The target was the UbiC transcription regulator-associated domain-containing protein from Pseudonocardia sp. Ae717_Ps2.

Target sequence: MLLHDQWLPGEVGARIHSETGYDPADKDAHERTDLYSFMREAGYQPAQTTERVSTRMPDPDERDVMSIPPGVPVLITLRTTRDASQIELETSTFVATGDRAEQTYTVAM

Starting minibinder: MKKYRLNVSGVEDLTVEENEEDGTVTIKFTVTKDGIEWEHELRSDPNASPEDVKLLLAVFRRMLRSLLKN

Here is the predicted structure of the unmutated complex.
């Protein structure tokens, strides 16, 4: 199971939605496409992404929500995307179980 | 602090650092894909179990494998 929390500045999210039809609240078919392509279509120029990855044991709420077996760690990713002027366009956090995390990040690379 | 630099084609500034005080291992590297510069940092928790470290290394290995295919 994968938990994904995404944040865009309100102005950025609204413009992407109006220009592309991508709705941040709807994560179906649009989430399978490249977010950076949506950003570019809306007139933004993503230039740098910082990605910090770590592991830890899940807390009780995460274990319940994600049905995590005992002794199985989670992978935590914080990803921030900026334009060439270092203006933040998007920040995402991901929490994934170990088996799902390997598959998820292999595809994202 | 122990620091290692590795040369991998298509990957910039690949370093592996070990903090001797708490055993934390940090892997940093930079790649450029489709005009976007990706700065990656993978870091073990200071209290990480062997399973936590194995997961981090598996993710790193998959990232490198994906990069070398391209």
């Amino acid at each position: 199971m994968l938990l994904h929390d995404q944040w865009l500045p309100g102005e950025v999210g609204a413009r992407i939605h109006s220009e592309t039809g991508y709705d941040p609240a709807d994560k179906d078919a649009h989430e399978r496409t490249d977010l950076y392509s949506f950003m570019r279509e809306a007139g933004y120029q993503p230039a740098q992404t910082t990605e910090r990855v770590s592991t830890r044991m899940p807390d009780p709420d995460e274990r319940d929500v994600m049905s995590i077996p005992p002794g199985v760690p989670v992978l935590i990713t914080l990803r921030t995307t900026r334009d060439a002027s270092q203006i933040e366009l998007e920040t995402s956090t991901f929490v994934a179980t170990g088996d799902r995390a390997e598959q998820t990040y292999t595809v994202a690379m | 602090m122990k620091k290692y630099r590795l040369n991998v084609s298509g990957v910039e500034d690949l370093t592996v650092e070990e903090n001797e005080e708490d055993g934390t291992v940090t892997i940093k590297f930079t790649v450029t894909k489709d005009g976007i510069e990706w700065e990656h940092e993978l870091r073990s928790d200071p209290n990480a179990s062997p399973e936590d470290v194995k997961l981090l290394l598996a993710v790193f290995r998959r990232m490198l494998r994906s990069l070398l295919k391209n």

All structures and binding changes described here were computed predictions, not laboratory measurements.

## Mutant 1

Relative to the starting design, K33P+D34F+E39D made the predicted interaction weaker. Binder positions 33 and 34 lost their hydrogen bonds to target Met109 and Arg40, while Asp39 kept those to target Gln48, Thr49 and Glu51. Proline may have distorted the approach to the binder's loop, though its effect was not isolated.

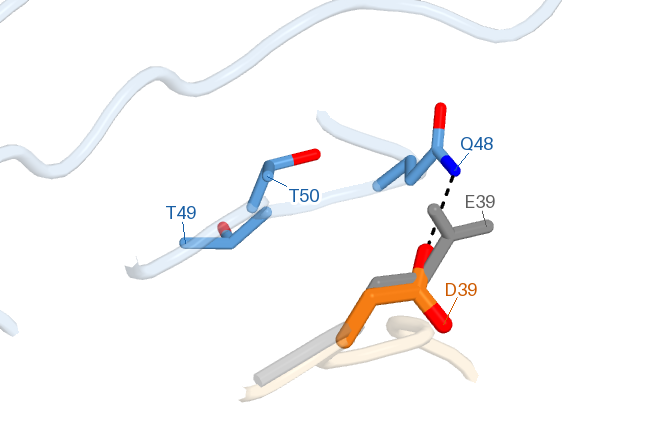
E39D beside target Gln48, Thr49 and Thr50, with the old side chain gray, the new one orange and target residues blue. Throughout, dashed lines are the polar contacts of just the one model drawn; only those that persist from model to model count as bonds in the text.

## Mutant 2

In the H40Y+D45G+M63T mutant, predicted recognition of the target was far poorer, and no reliable complex emerged. Binder His40 had hydrogen-bonded to target Glu51, binder Met63 had rested against target Met109, and binder Asp45 had only grazed the surface. The larger tyrosine may not have fitted histidine's polar site.

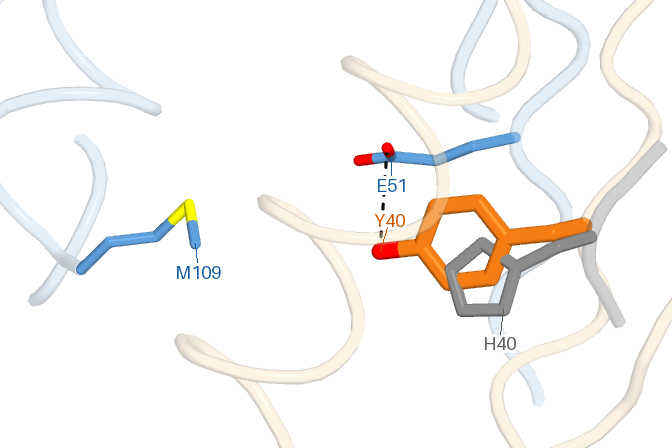
H40Y with target Glu51 and Met109.

## Mutant 3

With L42V+L55H+A58R, affinity was expected to fall sharply. The binder could not be placed with confidence. Previously, its Leu42 had met target Val53, its Leu55 target Thr55, Leu75 and Gly98, and its Ala58 target Glu102. Shortening one leucine and making the other polar plausibly undermined hydrophobic packing.

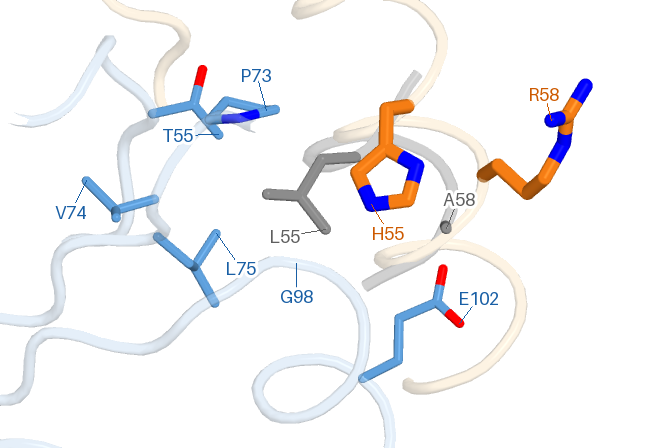
L55H and A58R, laid onto the earlier pose, near target Thr55, Leu75, Gly98 and Glu102.

## Mutant 4

Modelled binding after D34Y+R43A+D52E was stronger, and this became the best design so far. In the binder's loop, Tyr34 added packing against target Thr33 and Tyr36. In its helix, the longer Glu52 reached beyond target Thr55 to Arg56 and Met57, hydrogen-bonding to the latter's backbone. Binder Ala43 kept the backbone pairing with target Val53, which needed no arginine. The added reach at 34 or 52 probably outweighed binder Lys33's lost bond to target Met109.

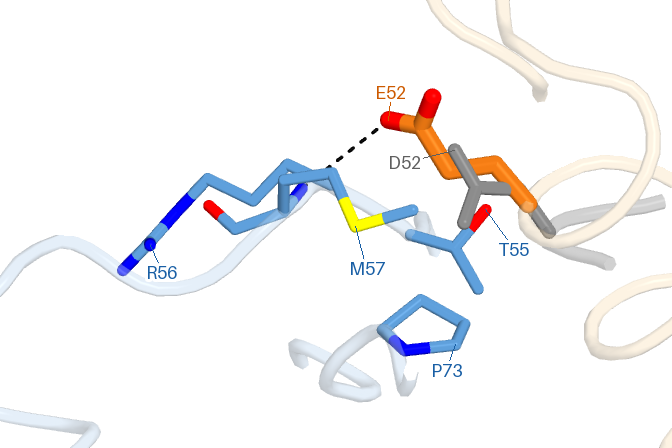
D52E with target Thr55, Arg56, Met57 and Pro73.

## Mutant 5

The predicted affinity of E39N+A58Q+V59G rose above the best design so far, and all three edits were carried forward. Binder Asn39 kept glutamate's hydrogen bonds and added contact with target Thr50. On the binder's helix, Gln58 met target Gly98, while Gly59 gave up valine's packing against target Leu75 and Tyr105.

Target Tyr105 now touched binder Trp38 and hydrogen-bonded to binder His40, so removing valine may have made room for a better arrangement. The recently gained contacts with target Thr33 and Met57 disappeared.

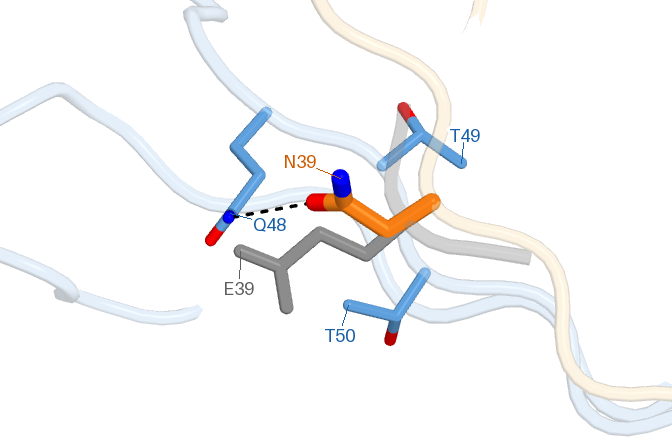
E39N with target Gln48, Thr49 and Thr50.

## Mutant 6

Relative to the best design so far, E37D+N39D+Q58F made the computed interaction much weaker. All three positions kept their contacts, which therefore explained little. Elsewhere, binder Arg62 and Ser66 lost packing against target Glu102 and Tyr105, respectively. Aspartate generally suits strands poorly, and two may have strained the binder's pairing strand.

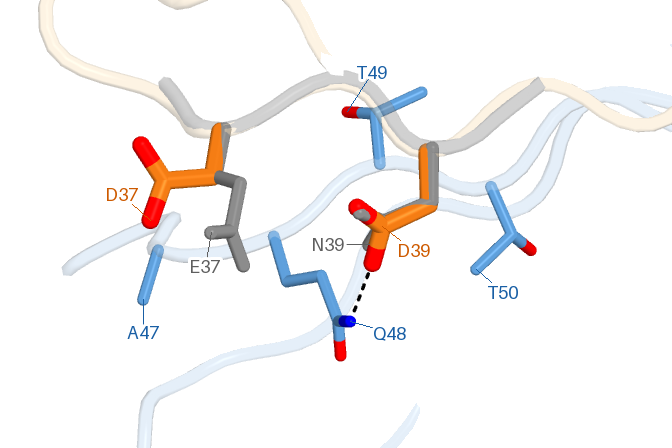
N39D and E37D along target Ala47 to Thr50.

## Mutant 7

In the H40K+E52D mutant, modelled recognition was far poorer, with no dependable placement. Binder His40 had linked target Glu51 and Tyr105; lysine could complement the glutamate's charge but probably not reproduce the ring's hydrogen-bonding geometry. Asp52 had been tolerated in the starting binder, making H40K the likelier cause.

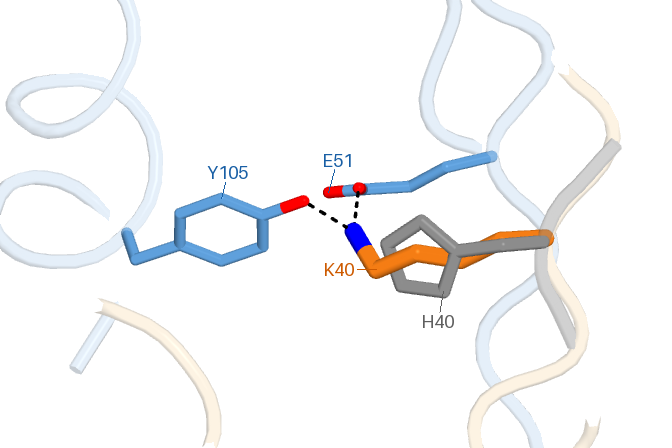
H40K with target Glu51 and Tyr105.

## Mutant 8

With Y34D+L42M, affinity was expected to increase, and both edits were kept. The binder's restored Asp34 retained the backbone bond to target Arg40, while its Lys33 took over tyrosine's contact with target Met109. Binder Met42 lay against target Val53, as leucine had, and binder Glu52 gained a hydrogen bond to target Thr55. Flexible methionine may have fitted better, but the contacts did not reveal which edit helped.

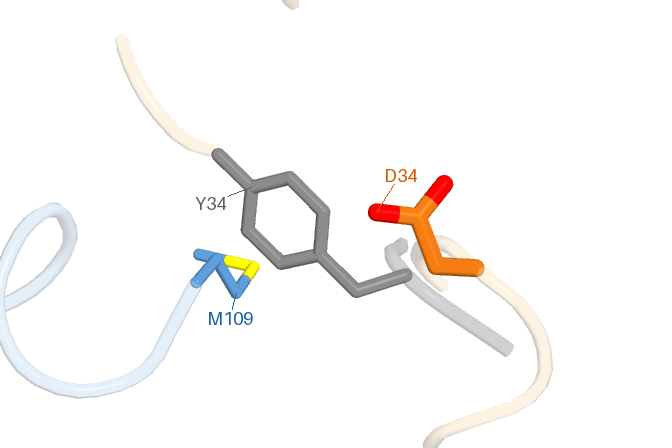
Y34D with target Met109.

## Mutant 9

Predicted binding after N39E+M63L+L67I was much weaker. Binder Met63 had nestled against target Val53, Ala101 and Tyr105, whereas branched Leu63 only brushed the surface. Binder Glu39 lost target Thr50, and binder His40 lost its bond to target Tyr105, although Ile67 still touched that tyrosine. Since earlier designs had tolerated Glu39, losing methionine's reach was a plausible contributor.

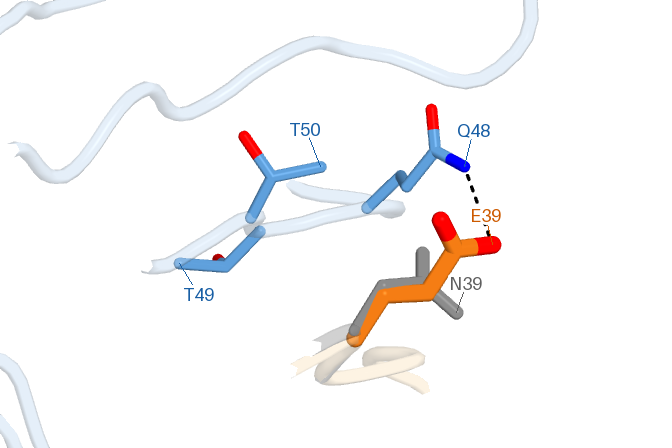
N39E with target Gln48, Thr49 and Thr50.

## Mutant 10

The computed affinity of I36S+H40S+E51F sank far below the best design so far, leaving the complex unresolved. Binder Ile36 had covered target Tyr36 and Pro46 to Gln48, and the binder's own Glu51 had touched target Pro73. Serines were probably too small to replace isoleucine's nonpolar surface or histidine's bridging bonds.

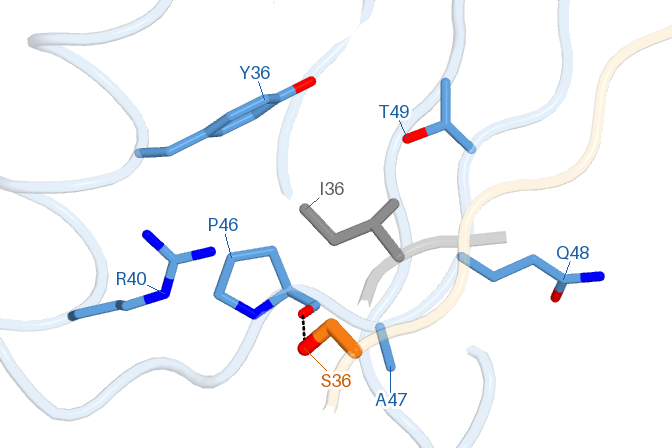
I36S with target Tyr36, Arg40 and Pro46 to Thr49.

## Mutant 11

Relative to the best design so far, W38F+E52L+L55I weakened the predicted interaction. Binder Phe38 kept target Thr49, Tyr105 and Met109 but lost target Tyr36, Glu51 and Arg79, suggesting that this broad site preferred tryptophan's larger ring system. Binder Leu52 could not make glutamate's hydrogen bond to target Thr55, while Ile55 preserved leucine's contacts.

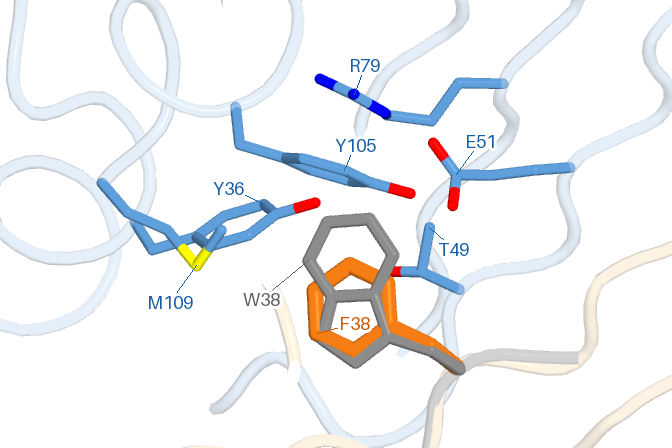
W38F with target Tyr36, Thr49, Glu51, Arg79, Tyr105 and Met109.

## Mutant 12

In the N39L+E51A+G59M mutant, computed recognition was far poorer, and no trustworthy arrangement appeared. Leucine lacked the polar group with which binder Asn39 had engaged target Gln48, and alanine offered less surface to target Pro73. Methionine may also have crowded target Leu75 and Ala101, which binder Gly59 had only skimmed.

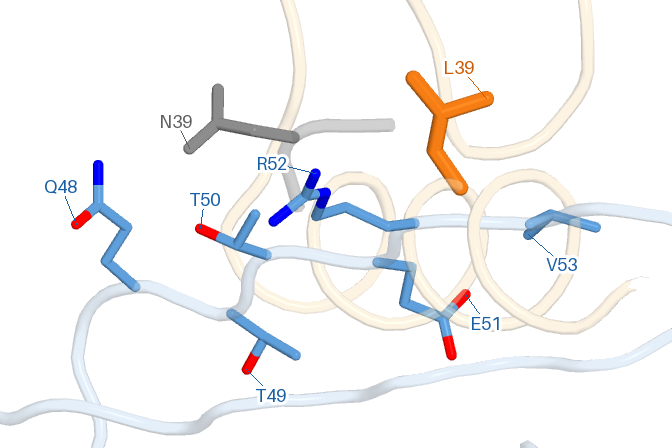
N39L, laid onto the earlier pose, along target Gln48 to Val53.

## Mutant 13

With E52Q+R62N, affinity was expected to drop steeply. Binder Arg62 had formed a salt bridge with target Glu102, bonded to the backbone of target Asp99 and lain against target Ala101. Short, neutral Asn62 hardly reached the target. Binder Gln52 kept its packing but lost the hydrogen bond to target Thr55, so the binder's helix was probably loosened at separate anchor points.

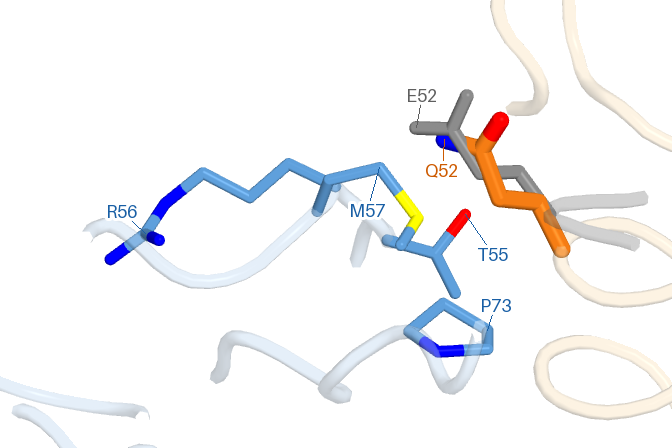
E52Q with target Thr55, Arg56, Met57 and Pro73.

## Mutant 14

Modelled binding after N39S+H40Y+E52H was far weaker, with no credible placement. The replaced side chains had hydrogen-bonded to target Gln48, Glu51, Tyr105 and Thr55. As in mutants 2, 7 and 10, losing binder His40 coincided with an unresolved complex, although it was never changed alone.

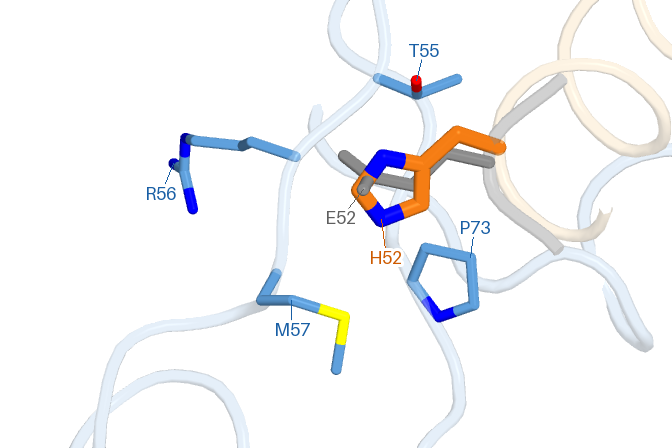
E52H with target Thr55, Arg56, Met57 and Pro73.

## Mutant 15

The predicted affinity of W38K+N39L+S66Y fell far below the best design so far, and the binder's position became uncertain. Lysine removed binder Trp38's broad aromatic face and may have been repelled by target Arg79. Leucine again removed binder Asn39's amide, and tyrosine may have been too bulky where binder Ser66 had met target Glu102 and Tyr105.

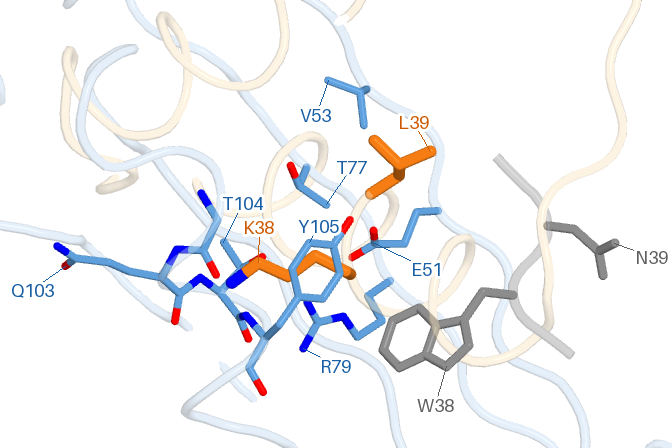
W38K and N39L, laid onto the earlier pose, with target residues including Glu51, Arg79 and Tyr105.

## Mutant 16

Relative to the best design so far, E52S+L55R made the modelled interaction weaker. Binder Ser52 still hydrogen-bonded to target Thr55 but lost glutamate's packing. Binder Arg55 touched target Val72 and Pro73, abandoning leucine's contacts with target Thr55, Val74 and Leu75. A charged side chain probably suited this largely nonpolar patch poorly, and new hydrogen bonds from binder Asp45 and Gln58 apparently did not compensate.

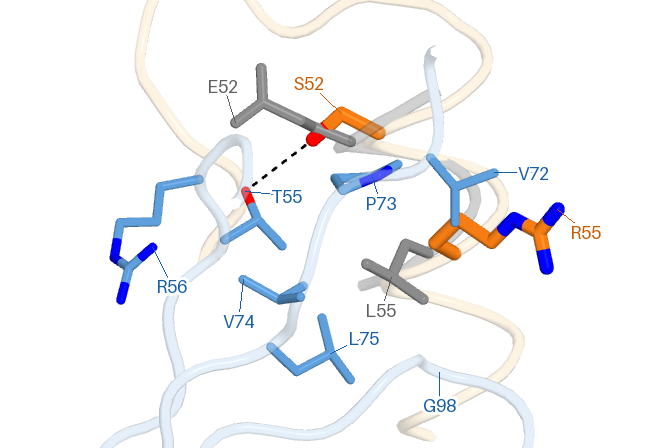
L55R and E52S with target Thr55, Arg56, Val72 to Leu75 and Gly98.

## Mutant 17

In the A43P+L55V+L56F mutant, predicted recognition was far poorer. Binder Pro43 touched target Arg52 but lost the backbone bond to target Val53; lacking an amide hydrogen, proline probably frayed the strand pairing. Binder Val55 kept only target Pro73 and Leu75. Binder Phe56 still met target Thr55, but binder Glu52 lost its hold there.

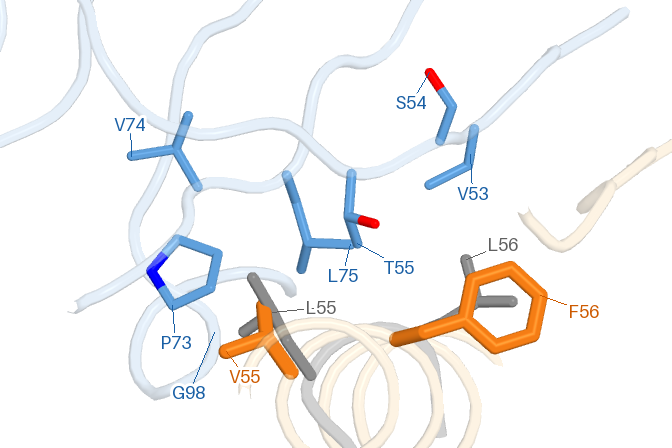
L55V and L56F with target Val53 to Thr55, Pro73 to Leu75 and Gly98.

## The design and its interface

The best design overall was mutant 8, predicted to bind far more strongly than the start. It carried E39N+L42M+R43A+D52E+A58Q+V59G, position 34 having returned to aspartate.

Final sequence: MKKYRLNVSGVEDLTVEENEEDGTVTIKFTVTKDGIEWNHEMASDPNASPEEVKLLLQGFRRMLRSLLKN

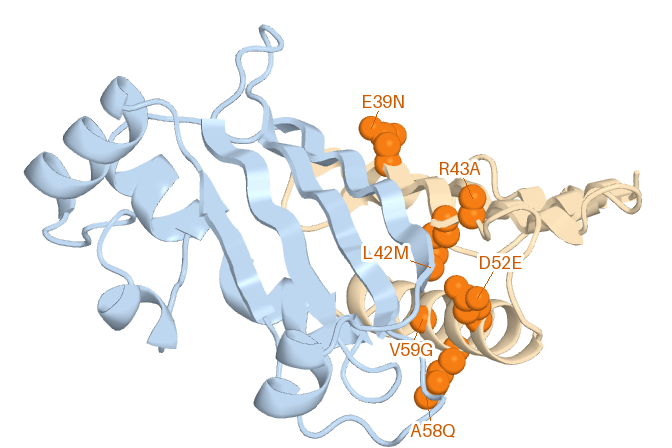
The final complex, with the target pale blue, the binder pale orange and side chains that differ from the start as orange spheres.

The predictions favored a binder strand, residues 37 to 43, paired through its backbone with target Ala47 to Val53. Because edits always came in groups, individual side-chain preferences remained inferences. Along that strand, the favored residues were nonpolar Ile36 against target Tyr36 and Pro46, broad Trp38 reaching target Arg79 and Tyr105, neutral polar Asn39 at target Gln48, His40 bridging target Glu51 and Tyr105, and hydrophobic Met42 on target Val53.

On the binder's helix, the predictions favored Glu52 hydrogen-bonding to target Thr55, Leu55 covering target Pro73 to Leu75, a small residue at 59, positive Arg62 paired with target Glu102, and flexible Met63 against target Val53, Ala101 and Tyr105. They disfavored binders that replaced His40, put proline or aspartates in the pairing strand, shrank Trp38, Arg62 or Met63, made position 55 polar or charged, or added bulk at 59 or 66.